The surface that the nanobody covers here is made of short stretches of helix and their adjoining loops, with alanines and leucines lying among charged residues. It belongs to a Cro/CI family transcriptional regulator from Comamonadaceae. Every structure and outcome described here is a model's prediction, plausible but never checked by experiment.

Target sequence: MKHAAFAKRASTEAGGPTALARALGKSPSEISQWISGRRPIPAACAASLEKLTSVTRQDLFPDQYTQIWPELAQPSTPGKEVGND

Starting nanobody: QVQLVESGGGSVQAGGSLRLSCAASGSTSILLSMGWFRQAPGKEREGVAALTTASGKTYYADSVKGRFTVSLDNAKNTVYLQMNSLKPEDTALYYCAAGRGFKVRELRREDFDYWGQGTQVTVSA

Folding the sequences together gives this model.
Amino acid sequence: MKHAAFAKRASTEAGGPTALARALGKSPSEISQWISGRRPIPAACAASLEKLTSVTRQDLFPDQYTQIWPELAQPSTPGKEVGND
Amino acid sequence: QVQLVESGGGSVQAGGSLRLSCAASGSTSILLSMGWFRQAPGKEREGVAALTTASGKTYYADSVKGRFTVSLDNAKNTVYLQMNSLKPEDTALYYCAAGRGFKVRELRREDFDYWGQGTQVTVSA
């Protein structure tokens, strides 16, 4: 449900569903299914959408994004580089 | 791998016009946005104008609306900035920028991935 609104926002930013589909390597029909609410946006597409548009992984998966992307769970700096010193 | 080369800068009196050009080379098919930023002495770099390459939709800073026009020649991979009715406040180093996303409306420097060396525009009173 909320995915449809985010898909529409992303599509509008790209200049239409065809342009968004081309940027994501998807068909226009897949984008239209997201916009209509017939299918949710897959988690596998969320990082690409975030790079390309204002829609974030947290927008798409507000309750699950830290489980899907554990690096986003840390309020502090990610773990120190493994090494001497 | 993308290179951006600006040209067309120079000195002009207030009220005058200049046209900047920025030629993109290398892997230009990945570019989804192009635009212009400027930095005046003692100030931070600010967005001037940008467009998305697929739709051609343009965005302008309020300070240049009605005076500046950004345009794209896709065949030449070249973005232009037509600057009319120039004011001394427009004096700055102008940078071409290009990005791999559609986030251009806010004219934020972090939304652009590639940068040119800059071309100086000086507007005397």
């Amino acid at each position: 449900m909320k995915h449809a609104a985010f898909a529409k926002r992303a599509s509008t930013e790209a200049g239409g569903p065809t342009a968004l589909a081309r940027a994501l390597g998807k068909s226009p029909s897949e984008i239209s299914q997201w916009i209509s609410g017939r299918r949710p946006i897959p988690a596998a597409c969320a990082a690409s959408l975030e790079k390309l548009t204002s829609v974030t992984r947290q927008d798409l998966f507000p309750d699950q994004y830290t489980q899907i992307w554990p690096e986003l769970a840390q309020p502090s700096t990610p773990g120190k580089e493994v090494g001497n010193d | 791998q993308v290179q951006l080369v600006e040209s067309g800068g120079g000195s002009v009196q207030a009220g005058g016009s200049l046209r900047l050009s920025c030629a993109a080379s290398g892997s230009t098919s990945i570019l989804l946005s192009m635009g212009w930023f400027r930095q005046a002495p003692g100030k931070e770099r600010e967005g001037v104008a940008a467009l998305t390459t697929a739709s051609g939709k343009t965005y302008y800073a309020d300070s240049v609306k009605g005076r500046f026009t950004v345009s794209l020649d896709n065949a030449k991979n070249t973005v232009y900035l037509q600057m009319n009715s120039l004011k001394p406040e427009d004096t700055a180093l102008y940078y071409c920028a290009a990005g791999r996303g559609f986030k251009v409306r806010e004219l934020r420097r972090e939304d652009f991935d590639y940068w040119g060396q800059g071309t100086q525009v000086t507007v005397s009173a």

Numbering runs sequentially along each chain, without an antibody scheme. Swaps are always in the binder, and each variant is made from the best design so far, the working design. We begin with a nanobody that the model cannot place reliably on the target.

Take A54S and S55N in CDR2, with G101D and F102Y in CDR3, where the old residues have no dependable contacts. If we introduce these swaps, does predicted binding go down?

Prediction: Yes, it drops. The variant also lacks a settled position, so no contact explains the loss.

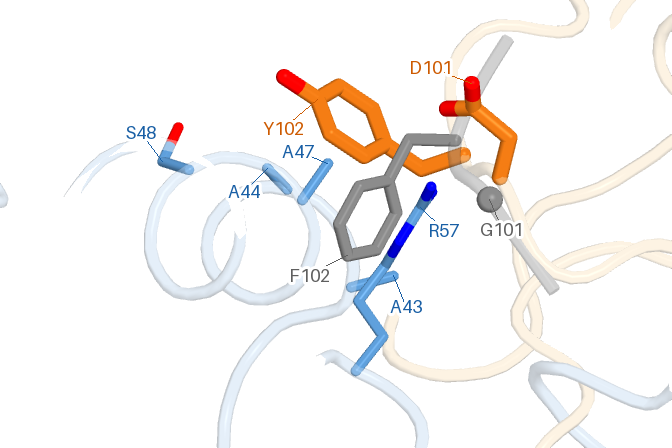
F102Y and G101D near target A43, A44 and R57, with the old binder laid onto the new pose; old side chains are gray, new ones orange and target residues blue. In every panel, a dashed line is a polar contact in that particular model; a bond that most other predictions lack is treated as absent in the text.

Now combine L32F in CDR1 with G101T, F102Y and D113S in CDR3, again with no known partners to lose. Is this variant predicted to improve on the working design?

Prediction: No, it is a step backward. Its placement stays uncertain, and we cannot single out a swap.

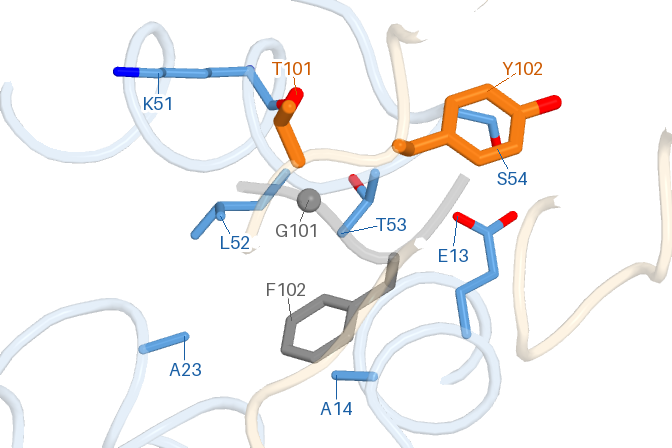
F102Y and G101T with target E13, A14 and L52.

Consider A54N in CDR2 with R100P, F102Y and K103E in CDR3, all replacing residues without established contacts. Do they make the modelled binder less effective?

Prediction: Yes, less effective. Proline restricts the backbone and K103E reverses a charge, but without a reliable interface we cannot tell whether either matters.

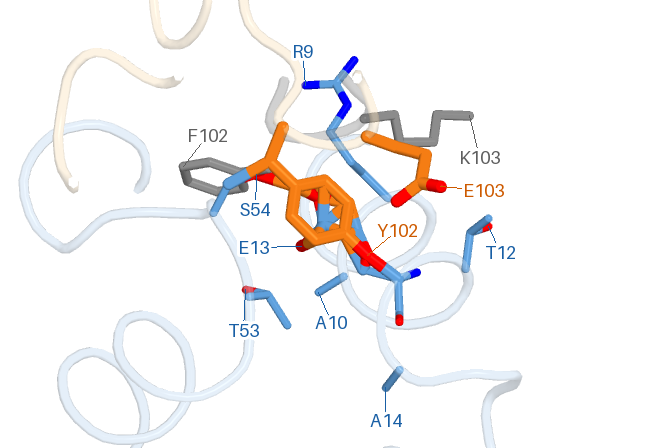
F102Y and K103E near target R9, E13 and T53, with the old binder laid onto the new pose.

F102M alone trades an aromatic ring, with no assigned partner, for a flexible hydrophobic chain. Is it a help, a hindrance or neither for predicted binding?

Prediction: A hindrance. The binder still finds no convincing position, leaving the cause open.

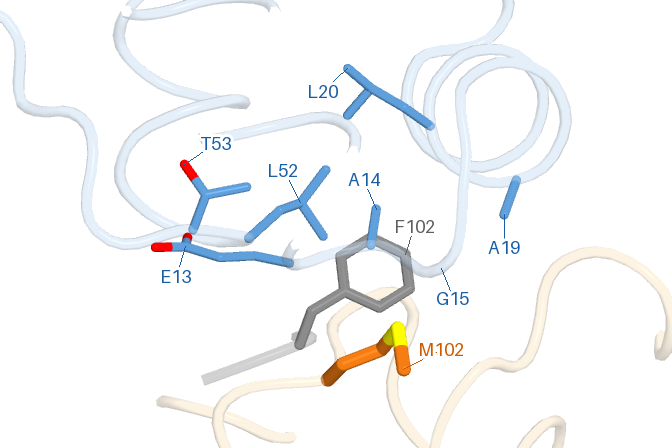
F102M with target A14, L20 and L52.

Join F102M to L32D, R100Y and K103D, making CDR1 and CDR3 more negative at positions with no trustworthy contacts. How would modelled engagement change?

Prediction: It weakens. No dependable interface appears to tell us why.

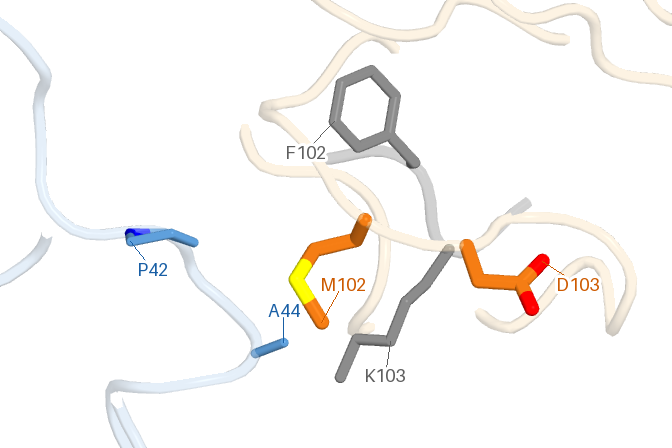
F102M and K103D near target P42 and A44, with the old binder laid onto the new pose.

T52I replaces a polar CDR2 threonine, whose partners are unknown, with a branched hydrophobic residue. Which is expected to bind more strongly, this variant or the working design?

Prediction: Neither; they look about equivalent. Placement remains unresolved, and we keep the starting nanobody.

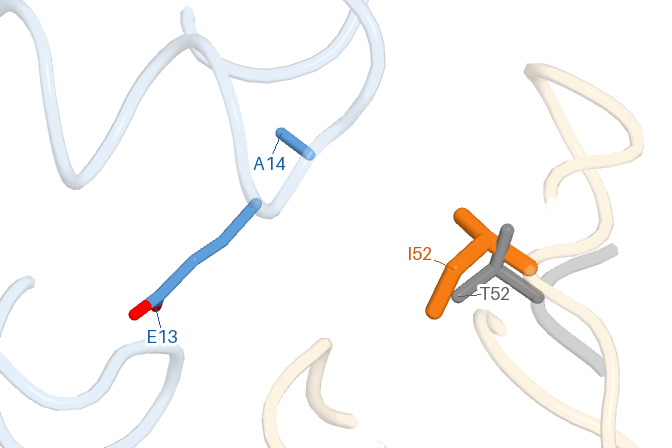
T52I with target E13 and A14.

G101S adds a small side chain in CDR3, where the glycine has no established contact. Does computed binding go down?

Prediction: No, it rises sharply. The binder now takes a well-defined position, with S101 resting against target L52. Glycine allows many backbone shapes, so serine may both steady the loop and supply a little contact surface. This becomes the working design.

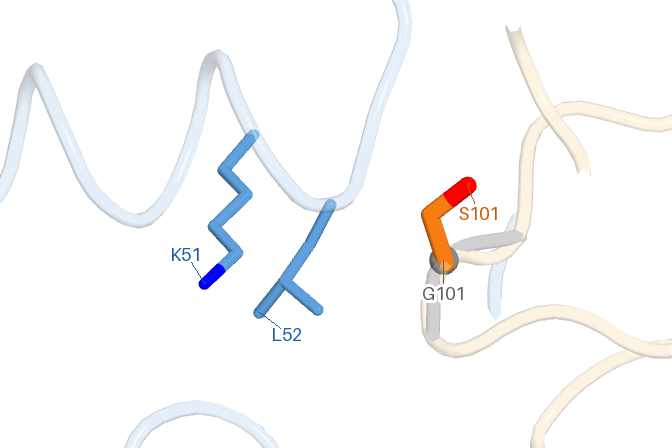
G101S with target K51 and L52.

Try T52I together with A54L in CDR2. Binder T52 only grazes target E13, and binder A54 brushes target A14 and A19. Is the pair predicted to be an improvement?

Prediction: Yes, a large one, and both swaps carry forward. Binder I52 lightly touches target E13 and A14, while L54 lies against target A19 and R22. Elsewhere, binder L32 meets target A23, and binder S55 and K57 hydrogen-bond to the target backbone at A14 and T12, respectively. The longer leucine plausibly reaches helix surface that alanine could not, helping to seat CDR2, though the credit belongs to the pair.

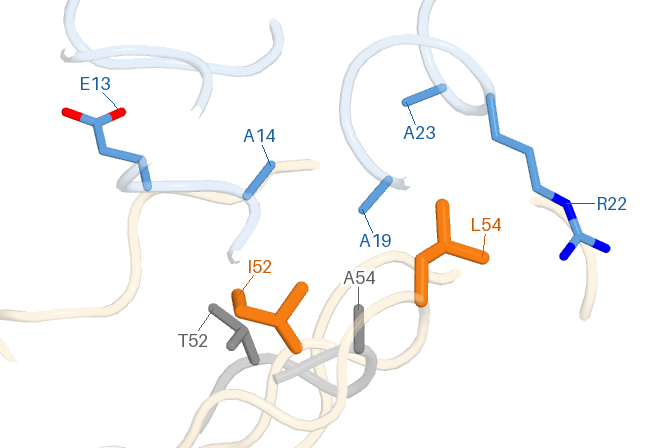
A54L and T52I with target A14, A19 and R22.

Now make L54V, S55H, S101D and K103Q. Binder L54 covers target A19 and R22, S55 bonds to the backbone of target A14 beside G15, and S101 touches target L52. Binder K103 bonds to the backbone of target E50 and lies along L52, T53 and S54. Is the modelled binder less effective?

Prediction: Yes, far less effective, and its position becomes uncertain. Shortening the leucine, enlarging one serine, charging the other and losing the lysine could each contribute.

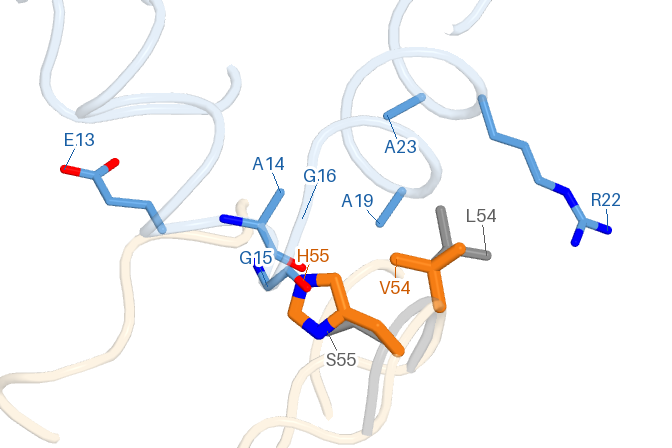
L54V and S55H near target A14, A19 and R22, with the variant laid onto the earlier pose.

Take L32S, S55D, K57E and Y59L. Binder L32 touches target A23, and Y59 skims target E13. Binder S55 and K57 both contact target G15 and bond to the nearby backbone. What is your verdict on predicted binding: help, hindrance or neither?

Prediction: A severe hindrance, with no reliable placement left. Two new carboxylates may be unwelcome near target E13 and the backbone carbonyls, although the other swaps could share the blame.

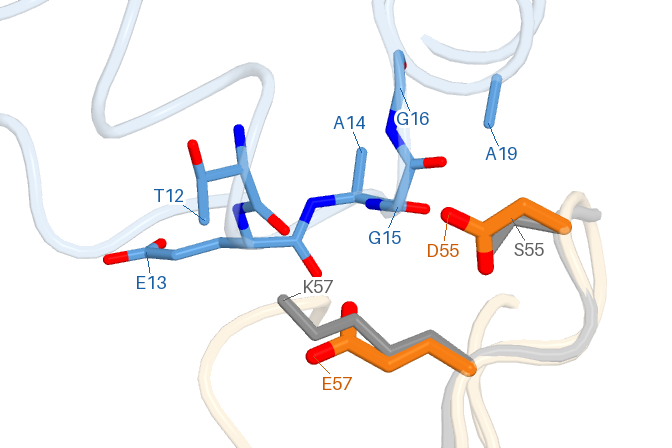
S55D and K57E near target T12, A14 and G15, with the variant laid onto the earlier pose.

F102V changes a CDR3 residue that sits against target E13, A14, L20, A23 and L52, and whose backbone hydrogen-bonds to that of L52. How would computed engagement change?

Prediction: It weakens greatly, and the binder loses its defined position. Valine is probably too short to span this largely hydrophobic patch.

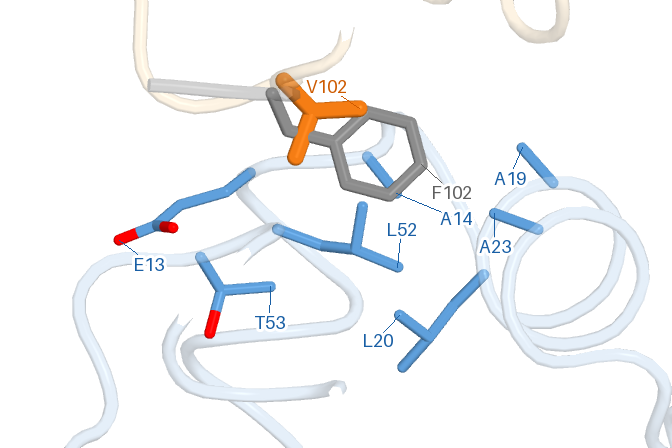
F102V near target A14, L20 and L52, with the variant laid onto the earlier pose.

F102Y adds a hydroxyl to that same ring among the target's alanines and leucines. Which is predicted to bind more strongly, the variant or the working design?

Prediction: The working design, by a wide margin. The variant cannot be placed with confidence, perhaps because the hydroxyl finds neither room nor a polar partner. Tyrosine also features in three of the earlier losing variants, though never alone.

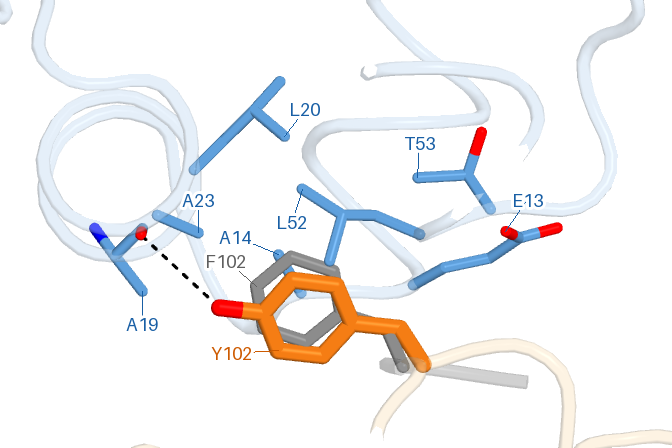
F102Y with target A14, L20 and L52.

I52F and S101I enlarge two binder residues: I52 just reaches target E13 and A14, and S101 rests on target L52. Does predicted binding go down?

Prediction: Yes, it drops steeply, and the placement is no longer dependable. Either larger side chain might crowd the interface.

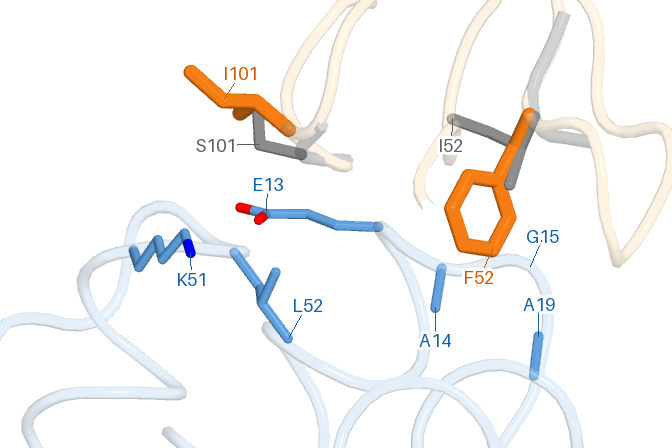
I52F and S101I near target A14 and L52, with the variant laid onto the earlier pose.

Combine F102M, V104A, E106K and D111N in CDR3. Binder F102 occupies the alanine and leucine patch, while the other three have no persistent target contact. Is this predicted to improve on the working design?

Prediction: Yes, an improvement, and all four swaps are kept. M102 contacts target A14, L20 and A23 and retains the backbone bond to L52. Binder K106 reaches target D85, while A104 and N111 still lack steady partners. Binder Y59 now rests on target E13 and bonds to its backbone, but L32 loses target A23 and K57 loses its bond to target T12.

Methionine may mould itself to the patch, and the more positive loop may suit acidic D85, the target's last residue. Neither explanation is isolated, and F102M alone did worse in the starting nanobody.

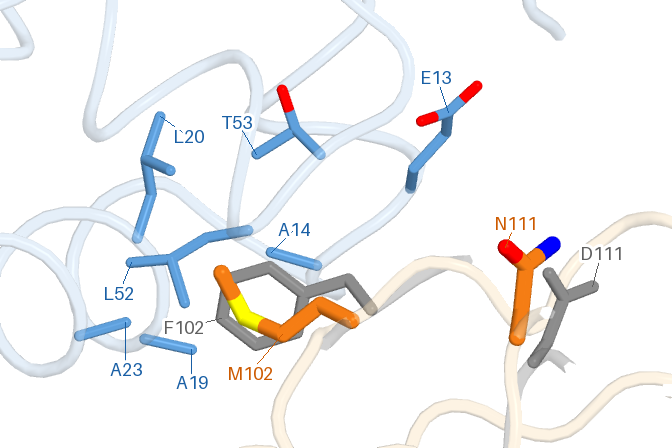
F102M and D111N, with target A14, L20, A23 and L52.

I52M puts an unbranched chain in CDR2, where isoleucine now sits against target A14. Does it make the modelled binder less effective?

Prediction: Yes, much less effective. M52 only brushes target E13 and A14, while binder Y59 stops packing against target E13 and M102 loses target L20. Isoleucine's compact, branched shape may support those neighbouring contacts.

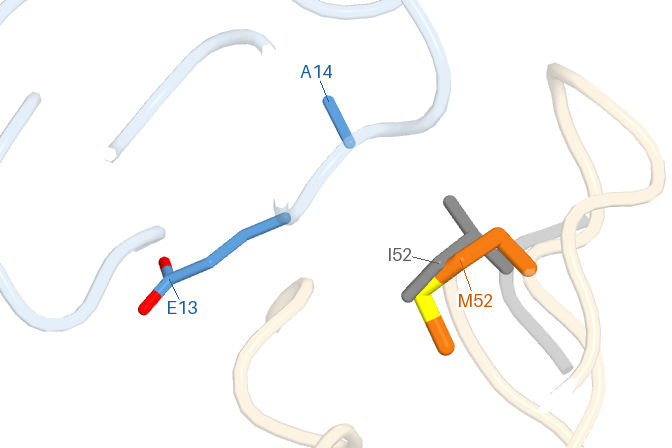
I52M with target E13 and A14.

S55F places a large ring where the CDR2 serine bonds to the backbone of target A14 and touches G15. Is it a help, a hindrance or neither for expected binding?

Prediction: A major hindrance, leaving no settled position. Phenylalanine lacks the hydroxyl and probably cannot fit so close to the target backbone. That reading agrees with the losing variants containing S55H and S55D.

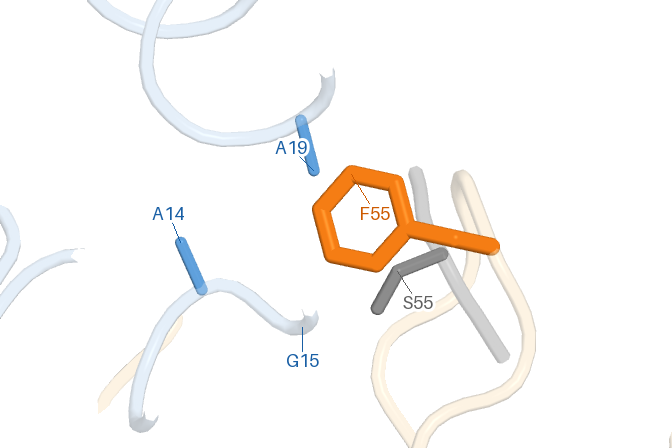
S55F near target A14, G15 and A19, with the variant laid onto the earlier pose.

The best design overall carries T52I, A54L, G101S, F102M, V104A, E106K and D111N. It has a confidently modelled interface and is predicted to bind far better than the start.

Final nanobody: QVQLVESGGGSVQAGGSLRLSCAASGSTSILLSMGWFRQAPGKEREGVAALITLSGKTYYADSVKGRFTVSLDNAKNTVYLQMNSLKPEDTALYYCAAGRSMKARKLRRENFDYWGQGTQVTVSA

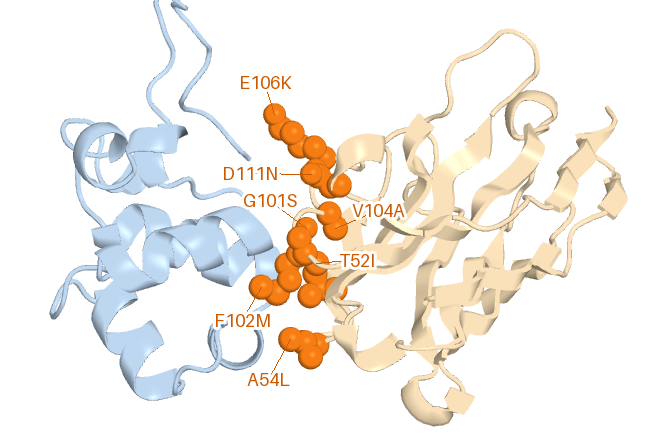
The whole final complex, with the target pale blue, the binder pale orange and side chains that differ from the start as orange spheres.

For this target, the predictions favor hydrophobic side chains of well-matched size, bordered by hydrogen bonds to its backbone. In CDR3, they favor a small serine at 101 against target L52, and methionine or phenylalanine at 102 over target A14, L20 and A23. Binder K103 bonds to the backbone of target E50, and K106 meets target D85, though neither lysine is tested alone.

In CDR2, they favor branched isoleucine at 52 on target A14, leucine at 54 across target A19, R22 and A23, and a small hydrogen-bonding serine at 55. Binder K57 and Y59 complete that edge at target G15 and E13.

The swaps to avoid on these predictions are valine or tyrosine at binder 102, methionine at 52 and a bulky ring at 55. Acidic residues at binder 55, 57, 101 or 103 also look unpromising, though that evidence comes only from combined swaps.